A nanobody against a Chryseobacterium T9SS domain

The target is a T9SS C-terminal target domain-containing protein from Chryseobacterium nematophagum, possibly just one domain of it: MCSASINVLGLHDIAGVKNDIVDIFPTPTKDLITILSNENLKSYNIFDESGKMVLSFFFKGNKKEIDLSILKPGDYIIMIETETKTINKKIIKQ

The starting design is a nanobody of 119 residues: QVKLQESGGGLVQPGGSLRLSCASSVPDFSLYAMGWYRQAPGKQRELVAGIFSSGSTGYADSVKGRFTISRDDAKNTVFLQMNSLTTEDTAVYYCNAIDQRRVIPKRYWGQGTQVTVSS

The predicted pose of the binder on its target:
Amino acid sequence: MCSASINVLGLHDIAGVKNDIVDIFPTPTKDLITILSNENLKSYNIFDESGKMVLSFFFKGNKKEIDLSILKPGDYIIMIETETKTINKKIIKQ
Amino acid sequence: QVKLQESGGGLVQPGGSLRLSCASSVPDFSLYAMGWYRQAPGKQRELVAGIFSSGSTGYADSVKGRFTISRDDAKNTVFLQMNSLTTEDTAVYYCNAIDQRRVIPKRYWGQGTQVTVSS
């Protein structure tokens, strides 16, 4: 019986050719988002549509859930700093 | 154990003002995001205002310009100054605290304080 390698993150294409080192889900969200990263996270900053920073936090680890319940519905940008990169992703808060 | 206690609610005439307070027993209060929600009879609980540990604030459109959220980290207290009140502001107001430090954030609620705007 042959074993198979499975990507335990579940968020990356199994083919692995064009993987983001950071994935964020769900979007849209009602309350919570999850950040998964292949490398340690250093910080995240969330900005509203006007560019106002509404959330900023330092965090060490590969997984972080963020509670967005006190944000009004709308579009947001999350800026994530890892050990090697800064990555921007869009969040839709419902 | 986190405990939130609201106070300052009551009966007020239209156009009047009230100041709500929420005293907290959380360790490291300055690191919590704090918020005020309200729930009118027959309606879903809705966000009124939030204040993050950074000091950044946000307001529901219906209260912007009339309500001000603030915090006093030395007293472990968050406030909601409510001016120019209308009957549409009648609701139970709930204090909320969010510990974002953990991998999975933890949300805490107060018991609520009644605000009634009536002539």

Numbering runs sequentially along each chain, without an antibody scheme. The nanobody's CDR2 and framework lie against the target's Lys52 to Leu55 and Ser69 to Lys72, while CDR3 follows the target strand from Lys64 to Asp67 and reaches Phe57 and Phe59. Every structure here, and every gain or loss in binding, is computed rather than measured. Each trial modifies the template, the best design so far.

Trial 1 combines F52L and I104Q. Binder Phe52, in CDR2, rests on target Val54, Leu55, Ile70 and Leu71, and Ile104, in CDR3, on target Glu65. All told, the variant is predicted to bind more weakly. No reliable pose emerges. Leucine may cover the hydrophobic patch less fully than a ring, though either substitution could be responsible.

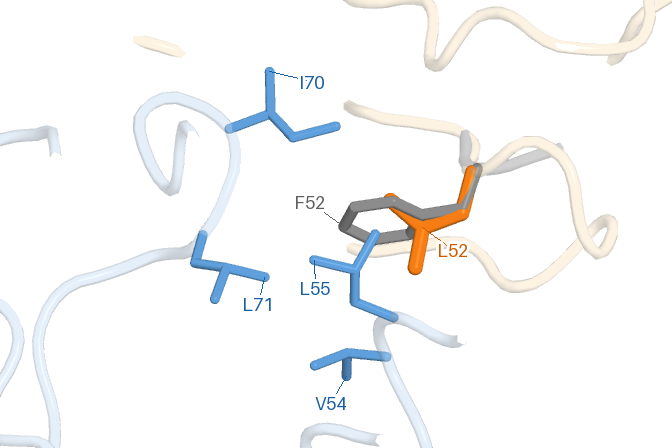
F52L overlaid on the template pose near target Val54, Leu55, Ile70 and Leu71, with the old side chain gray, the new one orange and target residues blue. Only one of the repeated predictions is pictured each time, with dashes for its possible hydrogen bonds; the description keeps to bonds found in a majority of the models.

Trial 2 pairs F52W, at the same patch, with I98R, where the CDR3 isoleucine contacts target Asp67 and Ile70. Predicted binding drops, and the placement is uncertain. Tryptophan may be too large, or arginine ill suited to lying against Ile70.

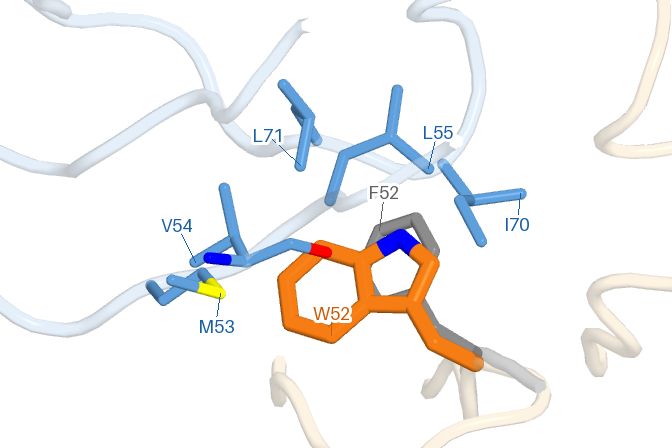
F52W overlaid on the template pose near target Val54, Leu55, Ile70 and Leu71.

Trial 3 introduces A33Y in CDR1 and G50Y in CDR2, where both small binder residues graze target Ile70. The pair appears detrimental to modelled binding. No pose is trustworthy, perhaps because the rings crowd the space Ile70 occupies.

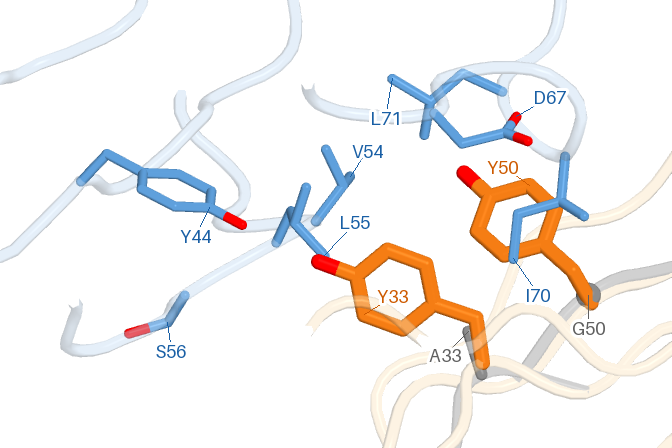
G50Y and A33Y overlaid on the template pose around target Val54, Ile70 and Leu71.

Trial 4 makes M34Y and S56M. Binder Met34, in CDR1, scarcely reaches target Ile70, and Ser56, in CDR2, hydrogen-bonds to the backbone of target Met53. The variant is predicted to bind less avidly than the template. Its pose is unresolved. Methionine lacks serine's hydroxyl, and tyrosine may disturb a position that usually faces the nanobody's core.

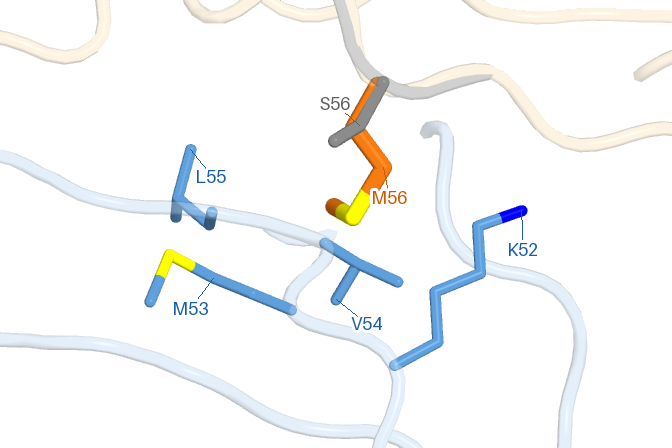
S56M overlaid on the template pose beside target Lys52 to Leu55.

Trial 5 combines A33G, at the edge of target Ile70, with P105A, where the CDR3 proline lies on target Glu65, Ile66 and Asp67. Overall, the variant is computed to bind more weakly. It has no dependable pose. Both substitutions remove nonpolar surface and loosen the backbone, which could explain the loss.

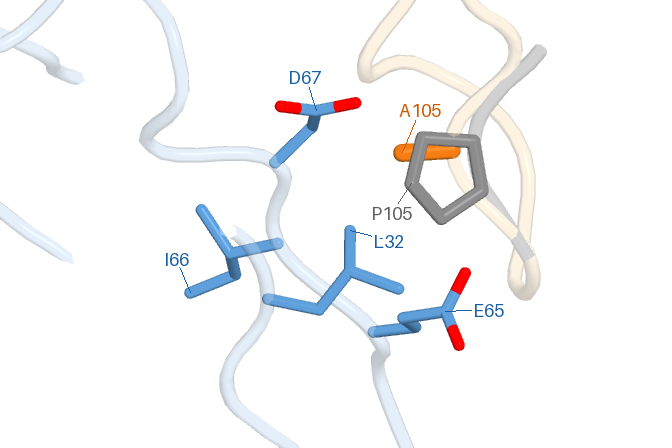
P105A beside target Glu65, Ile66 and Asp67.

Trial 6 makes F52H, on the hydrophobic patch, and Q100F. Binder Gln100, in CDR3, bonds through its backbone to target Lys64 and also contacts target Asp67, hydrogen-bonding to that residue's backbone. Predicted binding falls, with no convincing pose. Plausibly, a polar ring suits the patch poorly, or the side-chain amide is missed at 100.

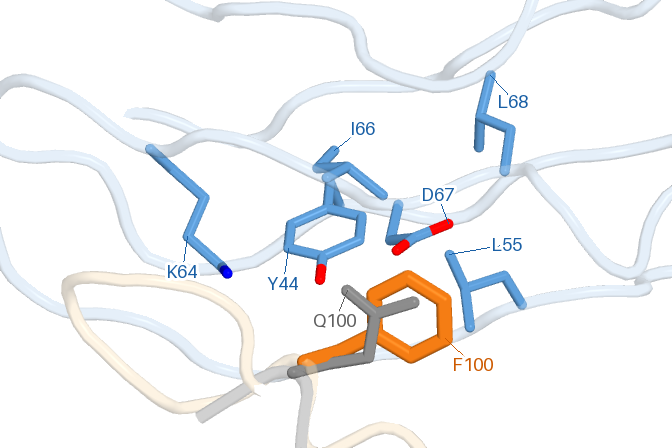
Q100F overlaid on the template pose near target Lys64, Ile66 and Asp67.

Trial 7 introduces R101S and R102P in CDR3. Binder Arg101 leans on target Phe57, and the backbone of Arg102 bonds to target Lys64. The pair appears beneficial to modelled binding, and the variant becomes the template. Both contacts survive, and binder Arg107 now lies against target Asp67. Proline may brace the loop, and shedding positive charge near a lysine may help.

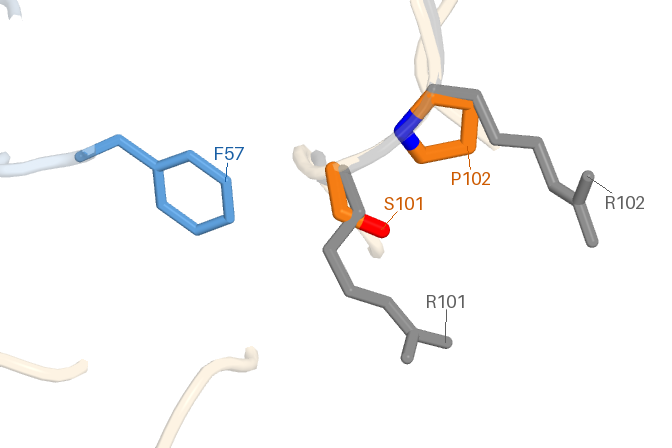
R101S and R102P with target Phe57.

Trial 8 combines P102R, where the binder backbone meets target Lys64, with R107Q, where the CDR3 arginine forms salt bridges with target Asp31 and Asp67. The variant is expected to bind far less avidly than the template. No reliable pose remains. The starting design docks with Arg102, so the lost salt bridges are the stronger suspect.

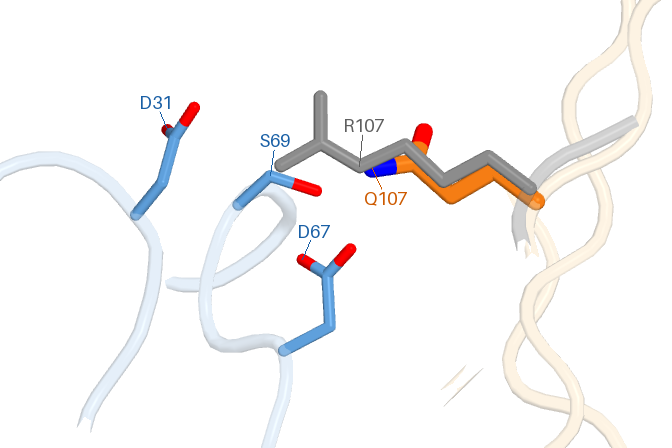
R107Q overlaid on the template pose near target Asp31, Asp67 and Ser69.

Trial 9 makes S54T and Q100N. Binder Ser54, in CDR2, hydrogen-bonds to the backbone of target Met53, and Gln100 engages target Lys64 and Asp67. Taken together, the variant is predicted to bind more strongly, and it becomes the template. Thr54 keeps the bond and adds packing against target Met53, Val54 and Leu55. Asn100 keeps glutamine's contacts, adds a backbone bond to target Tyr44 and nestles against target Phe57 and Ile66. Binder Arg107 trades its packing on Asp67 for a hydrogen bond to target Ser69. An added methyl and a shorter amide both seem to tighten the fit.

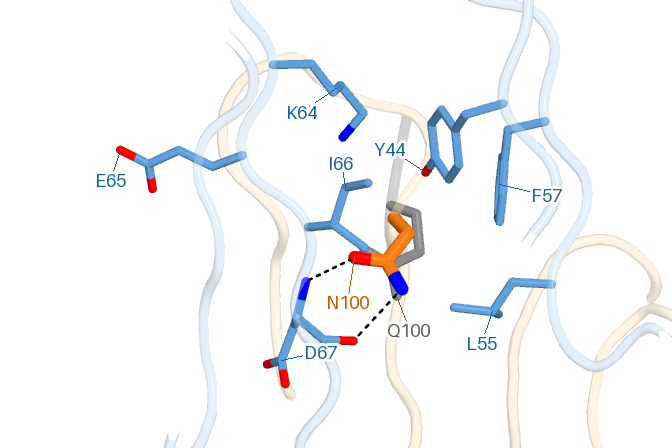
Q100N among target Tyr44, Phe57, Lys64, Ile66 and Asp67.

Trial 10 tests the reversions T54S and S101R. Binder Thr54 covers target Met53 to Leu55, and Ser101 touches target Phe57. Computed binding drops. Arg101 still reaches Phe57, but Ser54 only brushes Met53, and binder Asn100 leaves target Ile66. Binder Tyr37 gains a bond to target Ser69, which evidently does not make up for the lost packing.

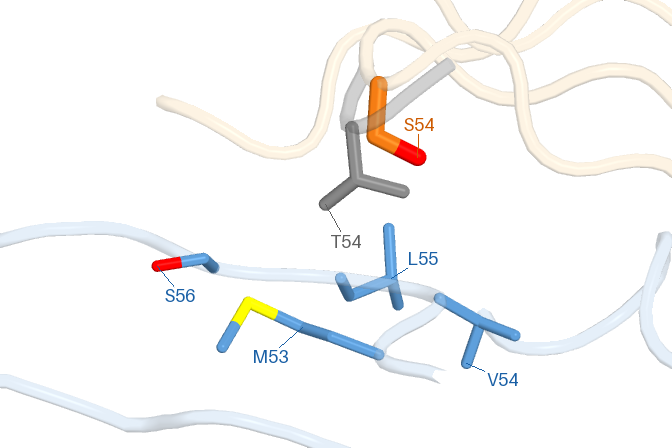
T54S beside target Met53, Val54 and Leu55.

Trial 11 pairs F52W with S53V in CDR2. Binder Phe52 now rests on target Val54, Ile70 and Leu71, while Ser53 has no lasting target contact. The pair appears highly detrimental to modelled binding, and the pose is uncertain. This repeats the earlier result with tryptophan, suggesting excess bulk, though it is never tested alone.

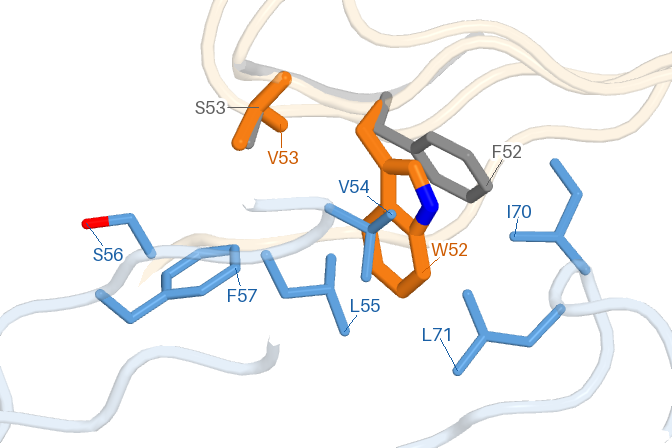
F52W and S53V overlaid on the template pose near target Val54, Ile70 and Leu71.

Trial 12 makes S56A and V103F. Binder Ser56 touches target Lys52 and Val54 and bonds to the Met53 backbone. Val103, in CDR3, meets target Phe59 and pairs backbones with target Glu65. The variant is predicted to bind much less avidly than the template. Ala56 keeps the packing but loses the bond. Phe103 keeps valine's contacts and reaches target Lys63, while binder Asn100 loses its bond to target Tyr44. The missing hydroxyl, or a ring that nudges CDR3, may be the cause.

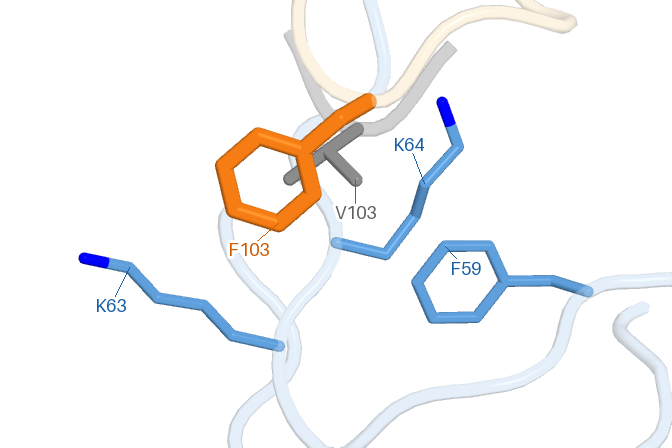
V103F near target Phe59, Lys63 and Lys64.

Trial 13 combines F52Y and S101V. Binder Phe52 sits on target Val54, Ile70 and Leu71, and Ser101 on target Phe57. On balance, the variant is predicted to bind more strongly, and it becomes the template. The contacts are unchanged and so do not explain the gain. Tyrosine preserves the six-membered ring, and valine may offer Phe57 a better nonpolar partner.

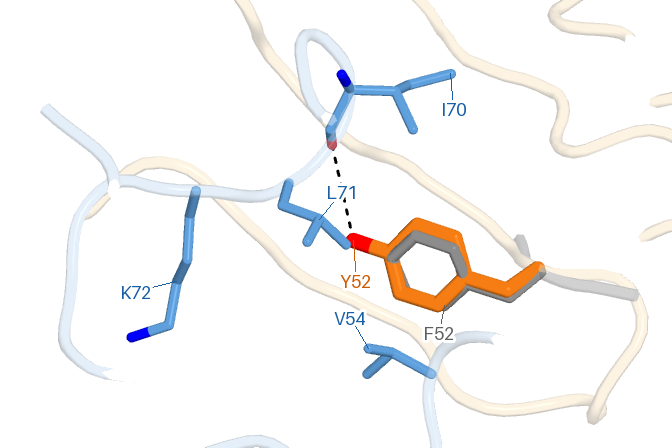
F52Y with target Val54, Ile70, Leu71 and Lys72.

Trial 14 introduces G35D and T57W. Binder Gly35, in CDR1, grazes target Ile70, and the backbone of Thr57, in CDR2, bonds to target Lys52. Predicted binding drops sharply, with no dependable pose. A carboxylate beside Ile70 would be costly to bury, and tryptophan might displace CDR2.

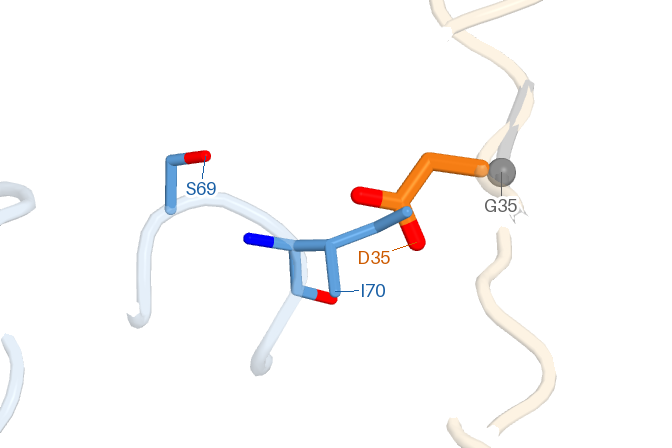
G35D overlaid on the template pose near target Ser69 and Ile70.

Trial 15 makes S56K and T57E, at the binder residues that hydrogen-bond to target Met53 and Lys52, respectively. The pair appears detrimental to modelled binding. Lys56 merely skims target Lys52 to Val54, and Glu57 holds no steady contact despite the nearby target lysine. Binder Thr54 gains a bond to the target Val54 backbone, but the long, charged side chains seem to loosen this edge.

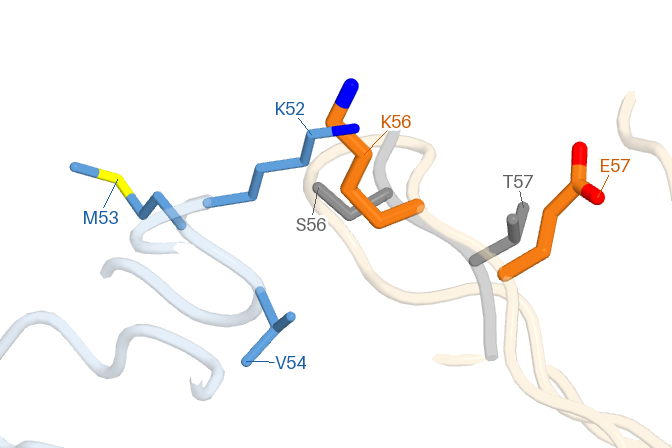
S56K and T57E beside target Lys52, Met53 and Val54.

Trial 16 combines I98L and P102A. Binder Ile98 contacts target Asp67 and Ile70, and the Pro102 backbone bonds to target Lys64. The variant is expected to bind far less avidly than the template. Ala102 keeps its bond, but Leu98 loses Ile70, and binder Tyr37 releases the target Ser69 backbone. Binder Tyr52 moves from target Val54 to Leu55 and bonds to the Asp67 backbone, while Thr54 switches its bond from target Met53 to Val54. Altered branching at 98, or a looser loop, may unsettle the whole face.

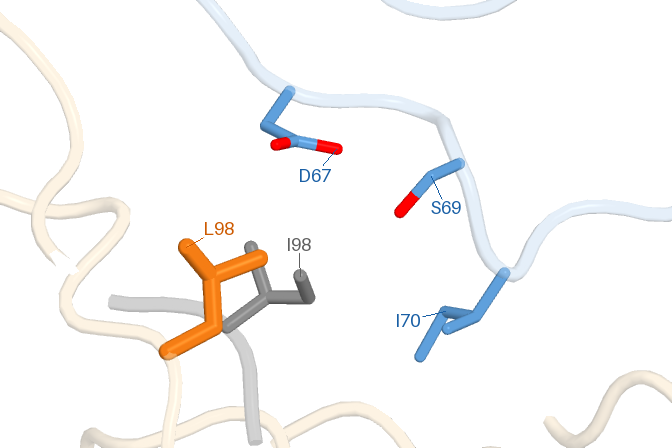
I98L near target Asp67, Ser69 and Ile70.

Trial 17 pairs T54S with P105G. Binder Thr54 lies along target Met53 to Leu55, and Pro105 along target Glu65 to Asp67. All told, the variant is predicted to bind much more weakly. No credible pose forms. Earlier designs dock with Ser54, so the loss of proline's packing and rigidity probably contributes.

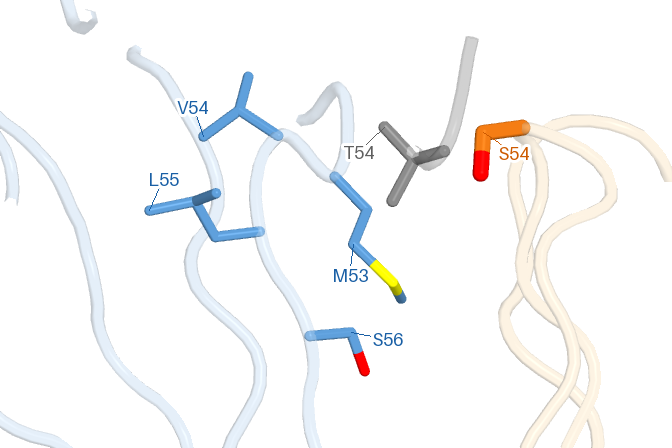
T54S against target Met53 to Ser56.

Trial 18 makes S56Y and P105D. Binder Ser56 bonds to the target Met53 backbone, and Pro105 rests on target Glu65 to Asp67. Computed binding declines. The pose shifts, and Tyr56 reaches target Val54, Ile70 and Leu71 and bonds to the Lys72 backbone. Binder Tyr37, Tyr52 and Thr54 rearrange as in trial 16. Asp105 has no stable contact, perhaps repelled by target Glu65 and Asp67.

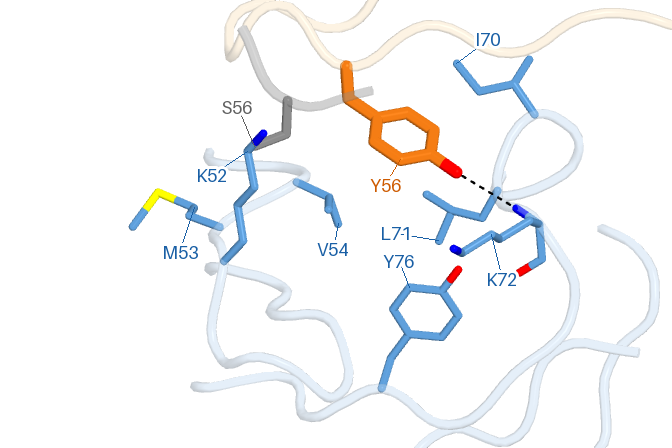
S56Y near target Val54, Ile70, Leu71 and Lys72.

Trial 19 introduces G50D and Y59R in CDR2. Binder Gly50 grazes target Ile70, and Tyr59 grazes target Lys72. The pair appears strongly detrimental to modelled binding. Asp50 presses on Ile70, and Arg59 stays at the fringe of Lys72. Binder Lys64 no longer sits near the like-charged Lys72, but burying an acid against isoleucine probably outweighs that relief.

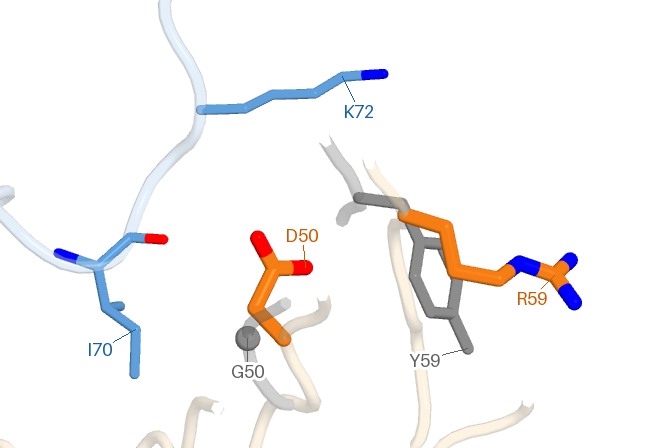
G50D and Y59R with target Ile70 and Lys72.

The best design is that of trial 13, carrying F52Y, S54T, Q100N, R101V and R102P relative to the start. It is predicted to bind far better than the starting design, with a confidently modelled interface: QVKLQESGGGLVQPGGSLRLSCASSVPDFSLYAMGWYRQAPGKQRELVAGIYSTGSTGYADSVKGRFTISRDDAKNTVFLQMNSLTTEDTAVYYCNAIDNVPVIPKRYWGQGTQVTVSS

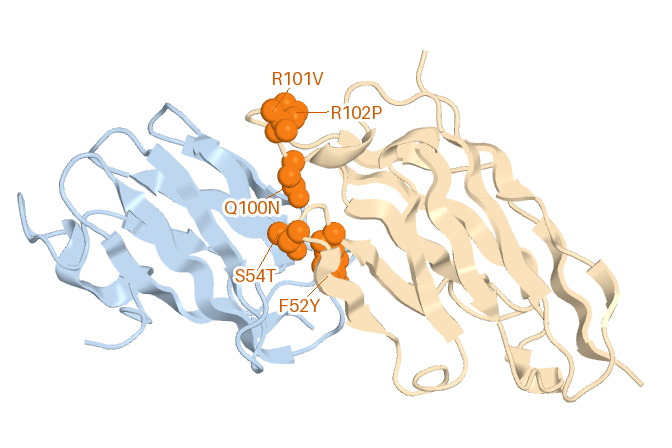
The final complex, with the target pale blue, the binder pale orange and side chains that differ from the start as orange spheres.

Because the substitutions come in pairs, preferences at single positions remain inferences. The predictions favor a close nonpolar fit around target Ile70, supplied by binder Ala33, Leu47, Ile98 and a six-membered aromatic ring at 52 that also covers target Val54 and Leu71. Nearby, binder Tyr37 bonds to the target Ser69 backbone, and glycines at 35 and 50 leave room. Along target Lys52 to Leu55, the predictions favor small hydroxyl-bearing residues, namely binder Thr54, Ser56 and Thr57.

In CDR3, the predictions favor a short amide at 100, valines at 101 and 103 against target Phe57 and Phe59, prolines at 102 and 105 along the target strand, and arginine at 107 for target Asp31 and Asp67. They disfavor charge or added bulk beside Ile70, tryptophan, leucine or histidine at 52, loss of the serine at 56, and replacement of either proline.